# Designing a nanobody against FKBP20-1

A tryptophan, together with tyrosines, phenylalanines and aliphatic side chains, lines a hydrophobic pocket in the target, the flowering-plant prolyl isomerase FKBP20-1. Every structure and effect described here is computed from a model's assessment of the interface, and none is measured.

Target sequence: MGDAIDLSGDGGVLKKIVRSAKPDAISPSDDLPVVDVHYEGILAEDEKVFDTTREDNLVFSFELGTGSVIRSWDIALKTMKVGEVAKITCKPEYAYGRAGSPPDIPPDATLIFEVELVACRPRKGASVGSVSEERARLEDLKKQREIAAAAKEDDKKKREEAKAAAAARIQAKLDAKKGPGKGKGKGKAK

Starting nanobody: QVQLQESGGGLVQAGGSLRLSCAASGTISRFGSVGWYRQAPGKEREFVAAIQRIGPPLYADSVKGRFTISRDNAKNTVYLQMNSLKPEDTAVYYCAVSNGDDFGEGEVDYWGQGTQVTVSS

Predicted starting complex, target first:
Amino acid sequence: MGDAIDLSGDGGVLKKIVRSAKPDAISPSDDLPVVDVHYEGILAEDEKVFDTTREDNLVFSFELGTGSVIRSWDIALKTMKVGEVAKITCKPEYAYGRAGSPPDIPPDATLIFEVELVACRPRKGASVGSVSEERARLEDLKKQREIAAAAKEDDKKKREEAKAAAAARIQAKLDAKKGPGKGKGKGKAK
Amino acid sequence: QVQLQESGGGLVQAGGSLRLSCAASGTISRFGSVGWYRQAPGKEREFVAAIQRIGPPLYADSVKGRFTISRDNAKNTVYLQMNSLKPEDTAVYYCAVSNGDDFGEGEVDYWGQGTQVTVSS
């Protein structure tokens, strides 16, 4: 069916939405890089289930962008919203490649996951809210100080350029008065 | 509650090989990360290798190309194949598991009792 999305650009990671999230659902972000997922994974060749979180109903949690999961998952989970369920088809180049993952995943296996994004969370030990807000305020103050310093340097540069331009005008005016041995030549001023 | 039992340590000549095993009392495939730390006398415990539930194996730079981590889910066992051993690899090796994917030392949920590896020159 025509609803699959090519996330990798080479057909290596395909996504088909099974259940849409609400339009305003949150997604993973730099502040919420830890994701909680439910999934079931099968081998495409024989549909054998090699792993599932559904039997004990415990989520699997990981941090995006750290290389802690197969590449297809880093690509696909970044596109999901909390509450979304998607079918992710992963070619071996985006999964376990020629090595596989013995004993359950053979060499060159294409994998199919049905993934539910259950939650996005901050890194362990991080605090969302007042600590993050205070850090953001401190970073904003640091940035404002940097901008003010750059503005001061830019203003200094403009004053020096204005001084040089003024000096050049004075010199040109002086040259026009002292040196018009050619008579009434055109005075050029800038 | 999970119990971890290491085996396979011992004395080996430099350049030799050892294979460590870690048997778990629980279903090892359920953990986000399983792997190994080591501690030499007078030094801090350091990461060696880990397998992630849905990810590639991770290795400390000092062991890449020489050590290989693997697992056997049916036996609830994690292995560390150690080749080209050096005297610097002498340490107590600890099996470890984490419920999540973060295998940092403070994030490990269960530790084994350790197995001694001694590499003589």

Numbering runs sequentially along each chain, not by an antibody scheme. Swaps always refer to the binder. Each mutant is built on and compared with the reference, the best design so far.

## 1. G55A, P57I, D101L

Q: In CDR2, the Gly55 backbone hydrogen-bonds to target Tyr96, and Pro57 has no steady contact. In CDR3, Asp101 hydrogen-bonds to target Ser61, Glu63 and Ser68 and lies against Phe62. Do G55A, P57I and D101L weaken or strengthen predicted binding?

A: They strengthen it, and this mutant becomes the reference. The pose shifts. Ala55 keeps the Tyr96 bond, and binder Ile54 gains one too. Ile57 meets target Ser101, while Leu101 trades the polar contacts for packing on target Phe60 and Ser68. Added nonpolar contact may help, but no single swap can be credited.

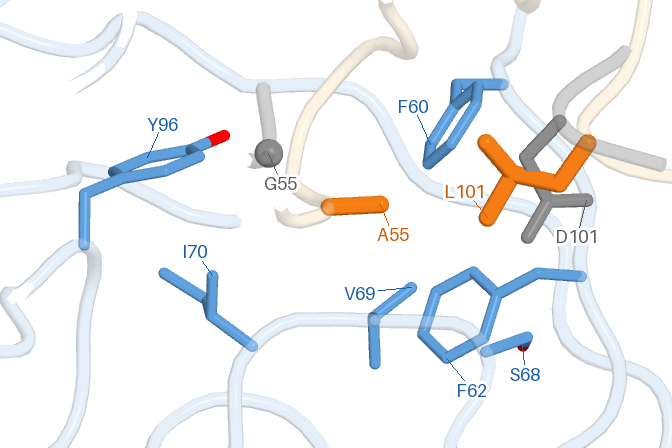
D101L and G55A near target Phe60, Ser68 and Tyr96, with old side chains gray, new ones orange and target residues blue. These views use one predicted model apiece and draw its polar contacts as dashes; the text counts only contacts that most of the models share.

## 2. I51L, A55G

Q: In CDR2, Ile51 grazes target Ser101 and Pro102, and Ala55 bonds to Tyr96. Would the I51L, A55G mutant be a stronger or weaker candidate?

A: Weaker, the prediction suggests. Leu51 has no steady contact. Gly55 retains its bond, but the pose shifts and binder Ile54 loses its own to Tyr96. Glycine may loosen the loop, though Leu51 could also be responsible.

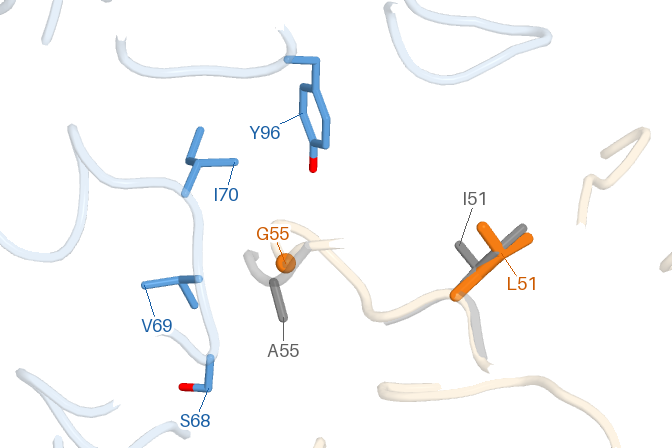
A55G and I51L near target Ile70 and Tyr96.

## 3. G32D

Q: Gly32, in CDR1, has no steady target contact. Should I expect G32D to leave binding intact or change it?

A: Expect a change for the better, so G32D joins the reference. Asp32 rests against target Phe60 and forms a salt bridge with helical Arg145. That charge pairing probably explains the gain, which comes even though the shifted pose loses the bond from binder Ile54 to Tyr96.

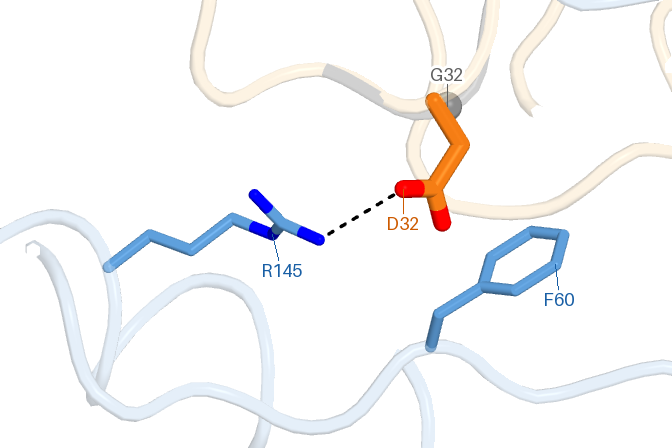
G32D with target Phe60 and Arg145.

## 4. R30E, Q52I, A55I

Q: CDR1's Arg30 forms a salt bridge with target Asp56, touches Ala149, bonds through its backbone to Arg145 and sits near the like-charged Lys152. In CDR2, Gln52 has no steady contact and Ala55 bonds to Tyr96. Would R30E, Q52I and A55I make the binder better?

A: Probably not; it is predicted to be far worse. The model cannot place it confidently. Glu30 might repel Asp56, or branched Ile55 might crowd the loop, but these effects cannot be separated.

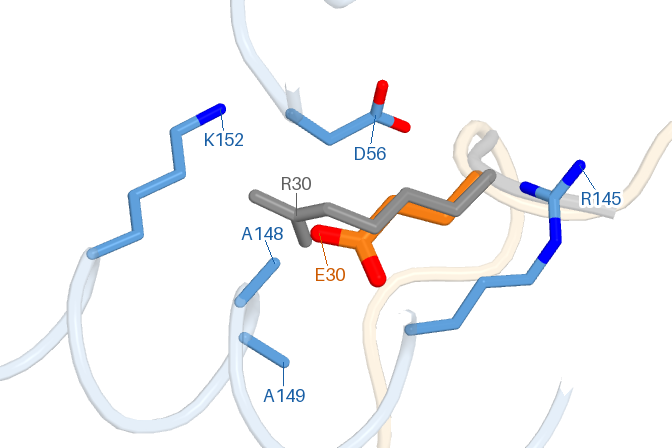
R30E, overlaid on the reference pose, near target Asp56, Arg145 and Lys152.

## 5. D109V

Q: Asp109, in CDR3, just brushes target Lys142. I need a binder at least as good as the reference. Does D109V clear that bar?

A: No, it falls short in the prediction. Val109 has no steady contact, the pose shifts, and binder Arg53 loses its hydrogen bond to target Tyr39. A negative charge near Lys142 may help position the binder even without close contact.

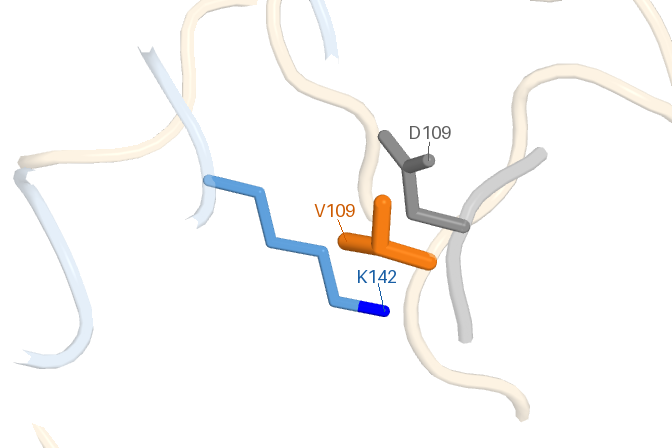
D109V beside target Lys142.

## 6. P56N, L101R, E105G

Q: CDR2's Pro56 lightly touches target Ile70 and Tyr96. In CDR3, Leu101 lies against target Phe60 and Ser68, and Glu105 has no steady partner. Do P56N, L101R and E105G weaken or strengthen predicted binding?

A: They weaken it greatly, leaving no reliable pose. Losing proline's rigidity or replacing a compact nonpolar contact with a long cation could each be costly.

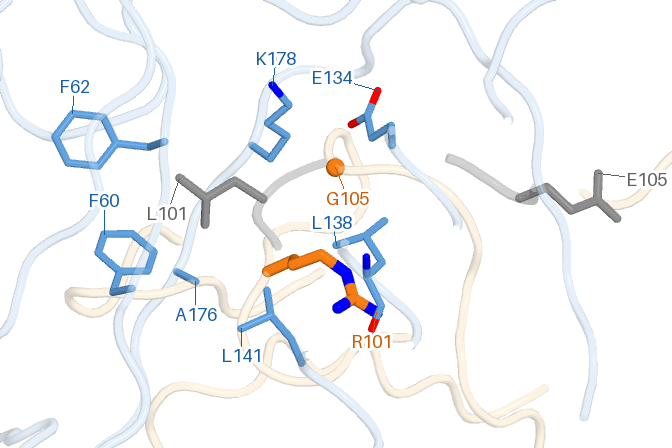
L101R and E105G, overlaid on the reference pose, near target Phe60, Phe62 and Leu138.

## 7. R53V

Q: CDR2's Arg53 forms a salt bridge with target Asp51, hydrogen-bonds to Tyr39 and the Thr52 backbone, and leans on Phe60, with the like-charged Arg145 nearby. Would R53V be a stronger or weaker candidate?

A: Much weaker, according to the model, which finds no convincing placement. Valine is short and uncharged and has no side-chain hydrogen-bond donors. Losing the polar network apparently outweighs any relief from repulsion by Arg145.

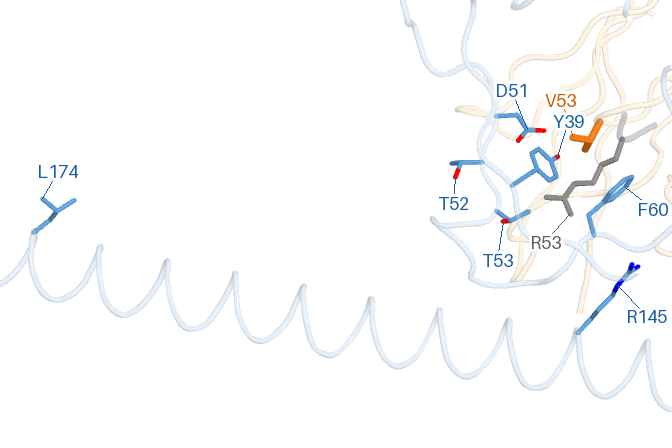
R53V among target Tyr39, Asp51, Thr52 and Phe60.

## 8. R53K, L58E, Y110H

Q: Arg53 holds that same network, CDR2's Leu58 has no steady contact, and CDR3's Tyr110 hydrogen-bonds to target Glu146. Should I expect R53K, L58E and Y110H to leave binding intact or change it?

A: Expect a change for the worse. In a shifted pose, Lys53 keeps only the Phe60 contact, and neither Glu58 nor His110 steadily engages the target. Lysine's amine seems unable to replace arginine's broad guanidinium group, although the lost Glu146 bond may also matter.

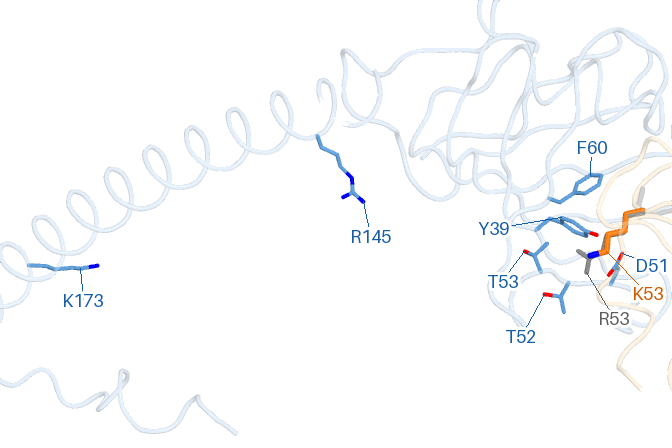
R53K among target Tyr39, Asp51, Thr52 and Phe60.

## 9. I28L, I54F

Q: CDR1's Ile28 has no steady contact. CDR2's Ile54 nestles among target Tyr39, Phe60, Val69, Ile70, Trp73 and Phe113, sharing a backbone hydrogen bond with Ile70. Would I28L and I54F make the binder better?

A: Probably not; the computed result is far worse, with no dependable pose. Phenylalanine is hydrophobic, but its rigid ring may not fit this pocket. A contribution from I28L cannot be excluded.

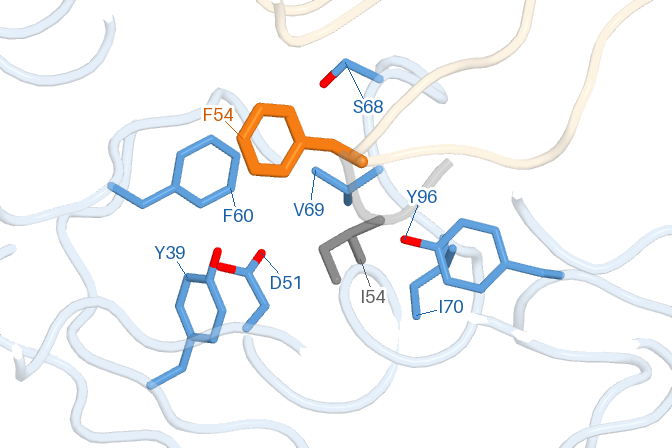
I54F near target Tyr39, Phe60, Val69 and Ile70.

## 10. I54K

Q: Ile54 occupies the pocket lined by target Trp73. Does I54K alone at least match the reference?

A: No, it is predicted to fall far short, and its placement is uncertain. Burying lysine there would probably strip water from its charge with little compensation.

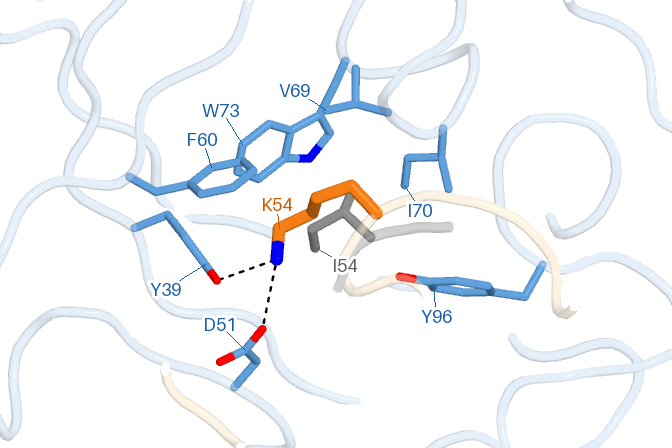
I54K near target Tyr39, Phe60, Ile70 and Trp73.

## 11. R53G, L101F, G106R

Q: Arg53 bonds to target Tyr39, Asp51 and Thr52, Leu101 touches Phe60 and Ser68, and CDR3's Gly106 has no steady partner. Do R53G, L101F and G106R weaken or strengthen predicted binding?

A: They weaken it sharply, and no credible pose emerges. Given the R53V result, losing arginine could be enough, so this says little about the other swaps.

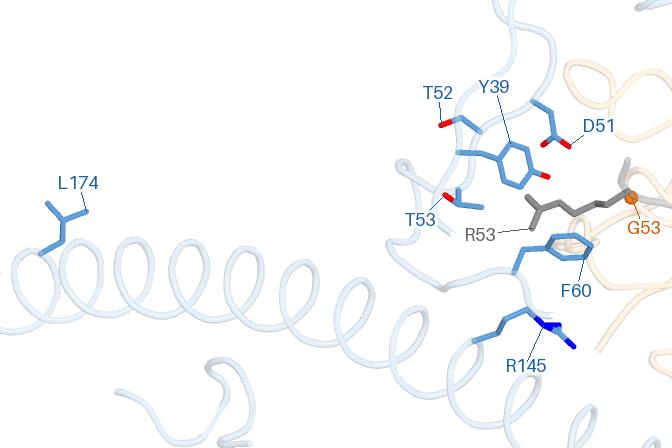
R53G near target Tyr39, Asp51 and Thr52.

## 12. N99Y, G100T

Q: In CDR3, Asn99 hydrogen-bonds to target Arg145, and Gly100 has no steady contact. Would the N99Y, G100T mutant be a stronger or weaker candidate?

A: Stronger, the model suggests, and it becomes the reference. Tyr99 lies along target Lys142, Arg145 and Glu146, hydrogen-bonding to Glu146 and, through its backbone, to Arg145. Thr100 grazes Leu138, and the shifted pose draws binder Leu101 off Ser68. A ring with a polar tip plausibly suits these long, charged helix side chains, though Thr100 may share the credit.

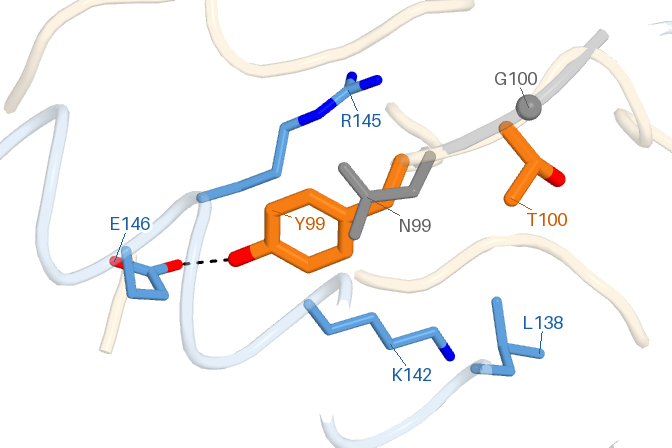
N99Y and G100T with target Leu138, Lys142, Arg145 and Glu146.

## 13. Y99W, D109Y

Q: Tyr99 lies along and bonds to that helix, and Asp109 now forms a salt bridge with target Lys142. Should I expect Y99W and D109Y to leave binding intact or change it?

A: Expect a change for the worse. The pose shifts, and both rings still touch the same residues, but the hydrogen bonds at 99 and the salt bridge at 109 disappear. Packing alone seems a poor substitute.

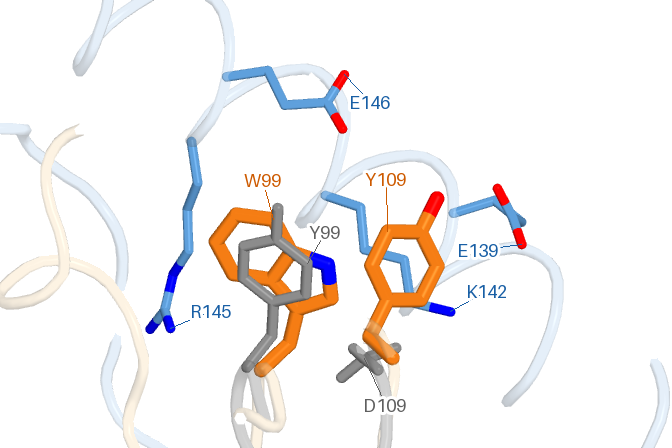
Y99W and D109Y with target Lys142, Arg145 and Glu146.

## 14. G26L

Q: Gly26, in CDR1, skims target Glu153. Would G26L make the binder better?

A: Probably not; predicted binding looks about the same, so the swap is not kept. Leu26 reaches target Ala149 and Ala150, and the contacts do not explain why this brings no gain.

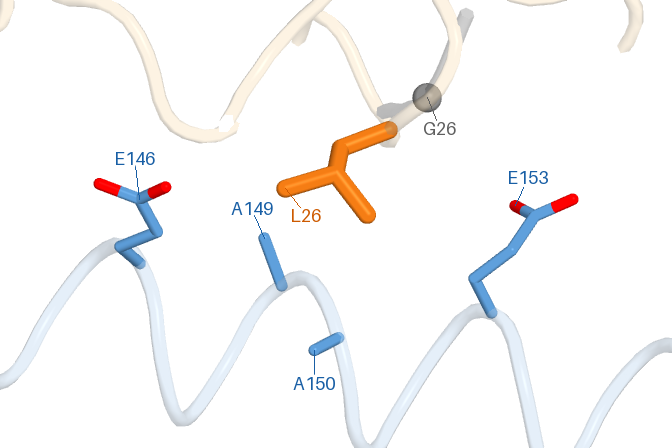
G26L near target Ala149, Ala150 and Glu153.

## 15. I54E

Q: Ile54 still sits among target Tyr39, Phe60, Ile70 and Trp73. Does I54E keep the binder at least level with the reference?

A: No, it falls far below in the prediction, with no trustworthy pose. As with lysine, the likely problem is a charge in a nonpolar pocket.

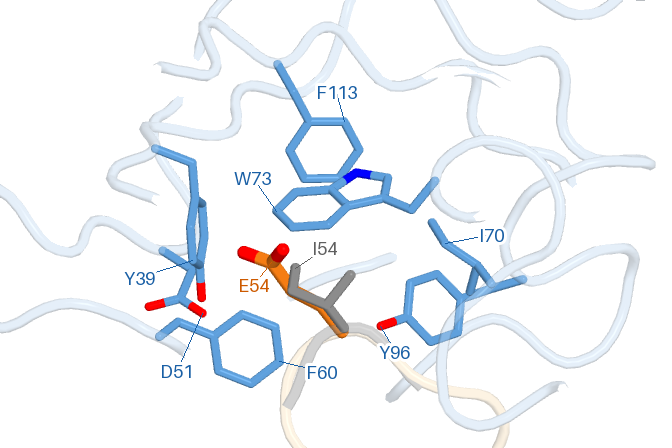
I54E, overlaid on the reference pose, near target Tyr39, Phe60, Ile70 and Trp73.

## What this target wants

The best design is mutant 12, carrying G32D, G55A, P57I, N99Y, G100T and D101L. It is predicted to be far better than the start, with a confidently modelled interface.

Final nanobody: QVQLQESGGGLVQAGGSLRLSCAASGTISRFDSVGWYRQAPGKEREFVAAIQRIAPILYADSVKGRFTISRDNAKNTVYLQMNSLKPEDTAVYYCAVSYTLDFGEGEVDYWGQGTQVTVSS

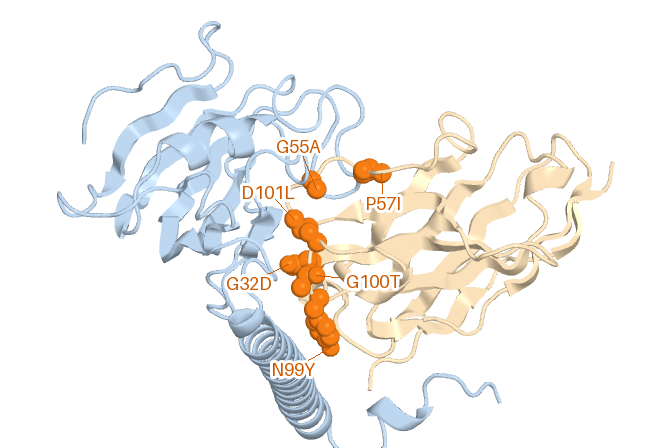
The final complex, with the target pale blue, the binder pale orange and side chains changed from the start as orange spheres.

The predictions favor two CDR2 anchors: isoleucine at 54 for the target's Trp73 pocket, and arginine at 53 for target Tyr39, Asp51 and Thr52. Small Ala55 and rigid Pro56 sit alongside, and nonpolar Leu101 covers target Phe60, though none of these three is tested alone.

Along the target helix, the predictions favor polar partners: aspartate at 32 for Arg145, aspartate at 109 for Lys142 and, from a paired swap, tyrosine at 99 for packing and a bond to Glu146. Binder Arg30 and Thr27 add contacts to target Glu146 and Glu153, respectively.

The computed results argue against charge of either sign at 54, and probably against an aromatic ring there. They also discourage replacing Arg53 or trading the polar bonds along the helix for bulk alone.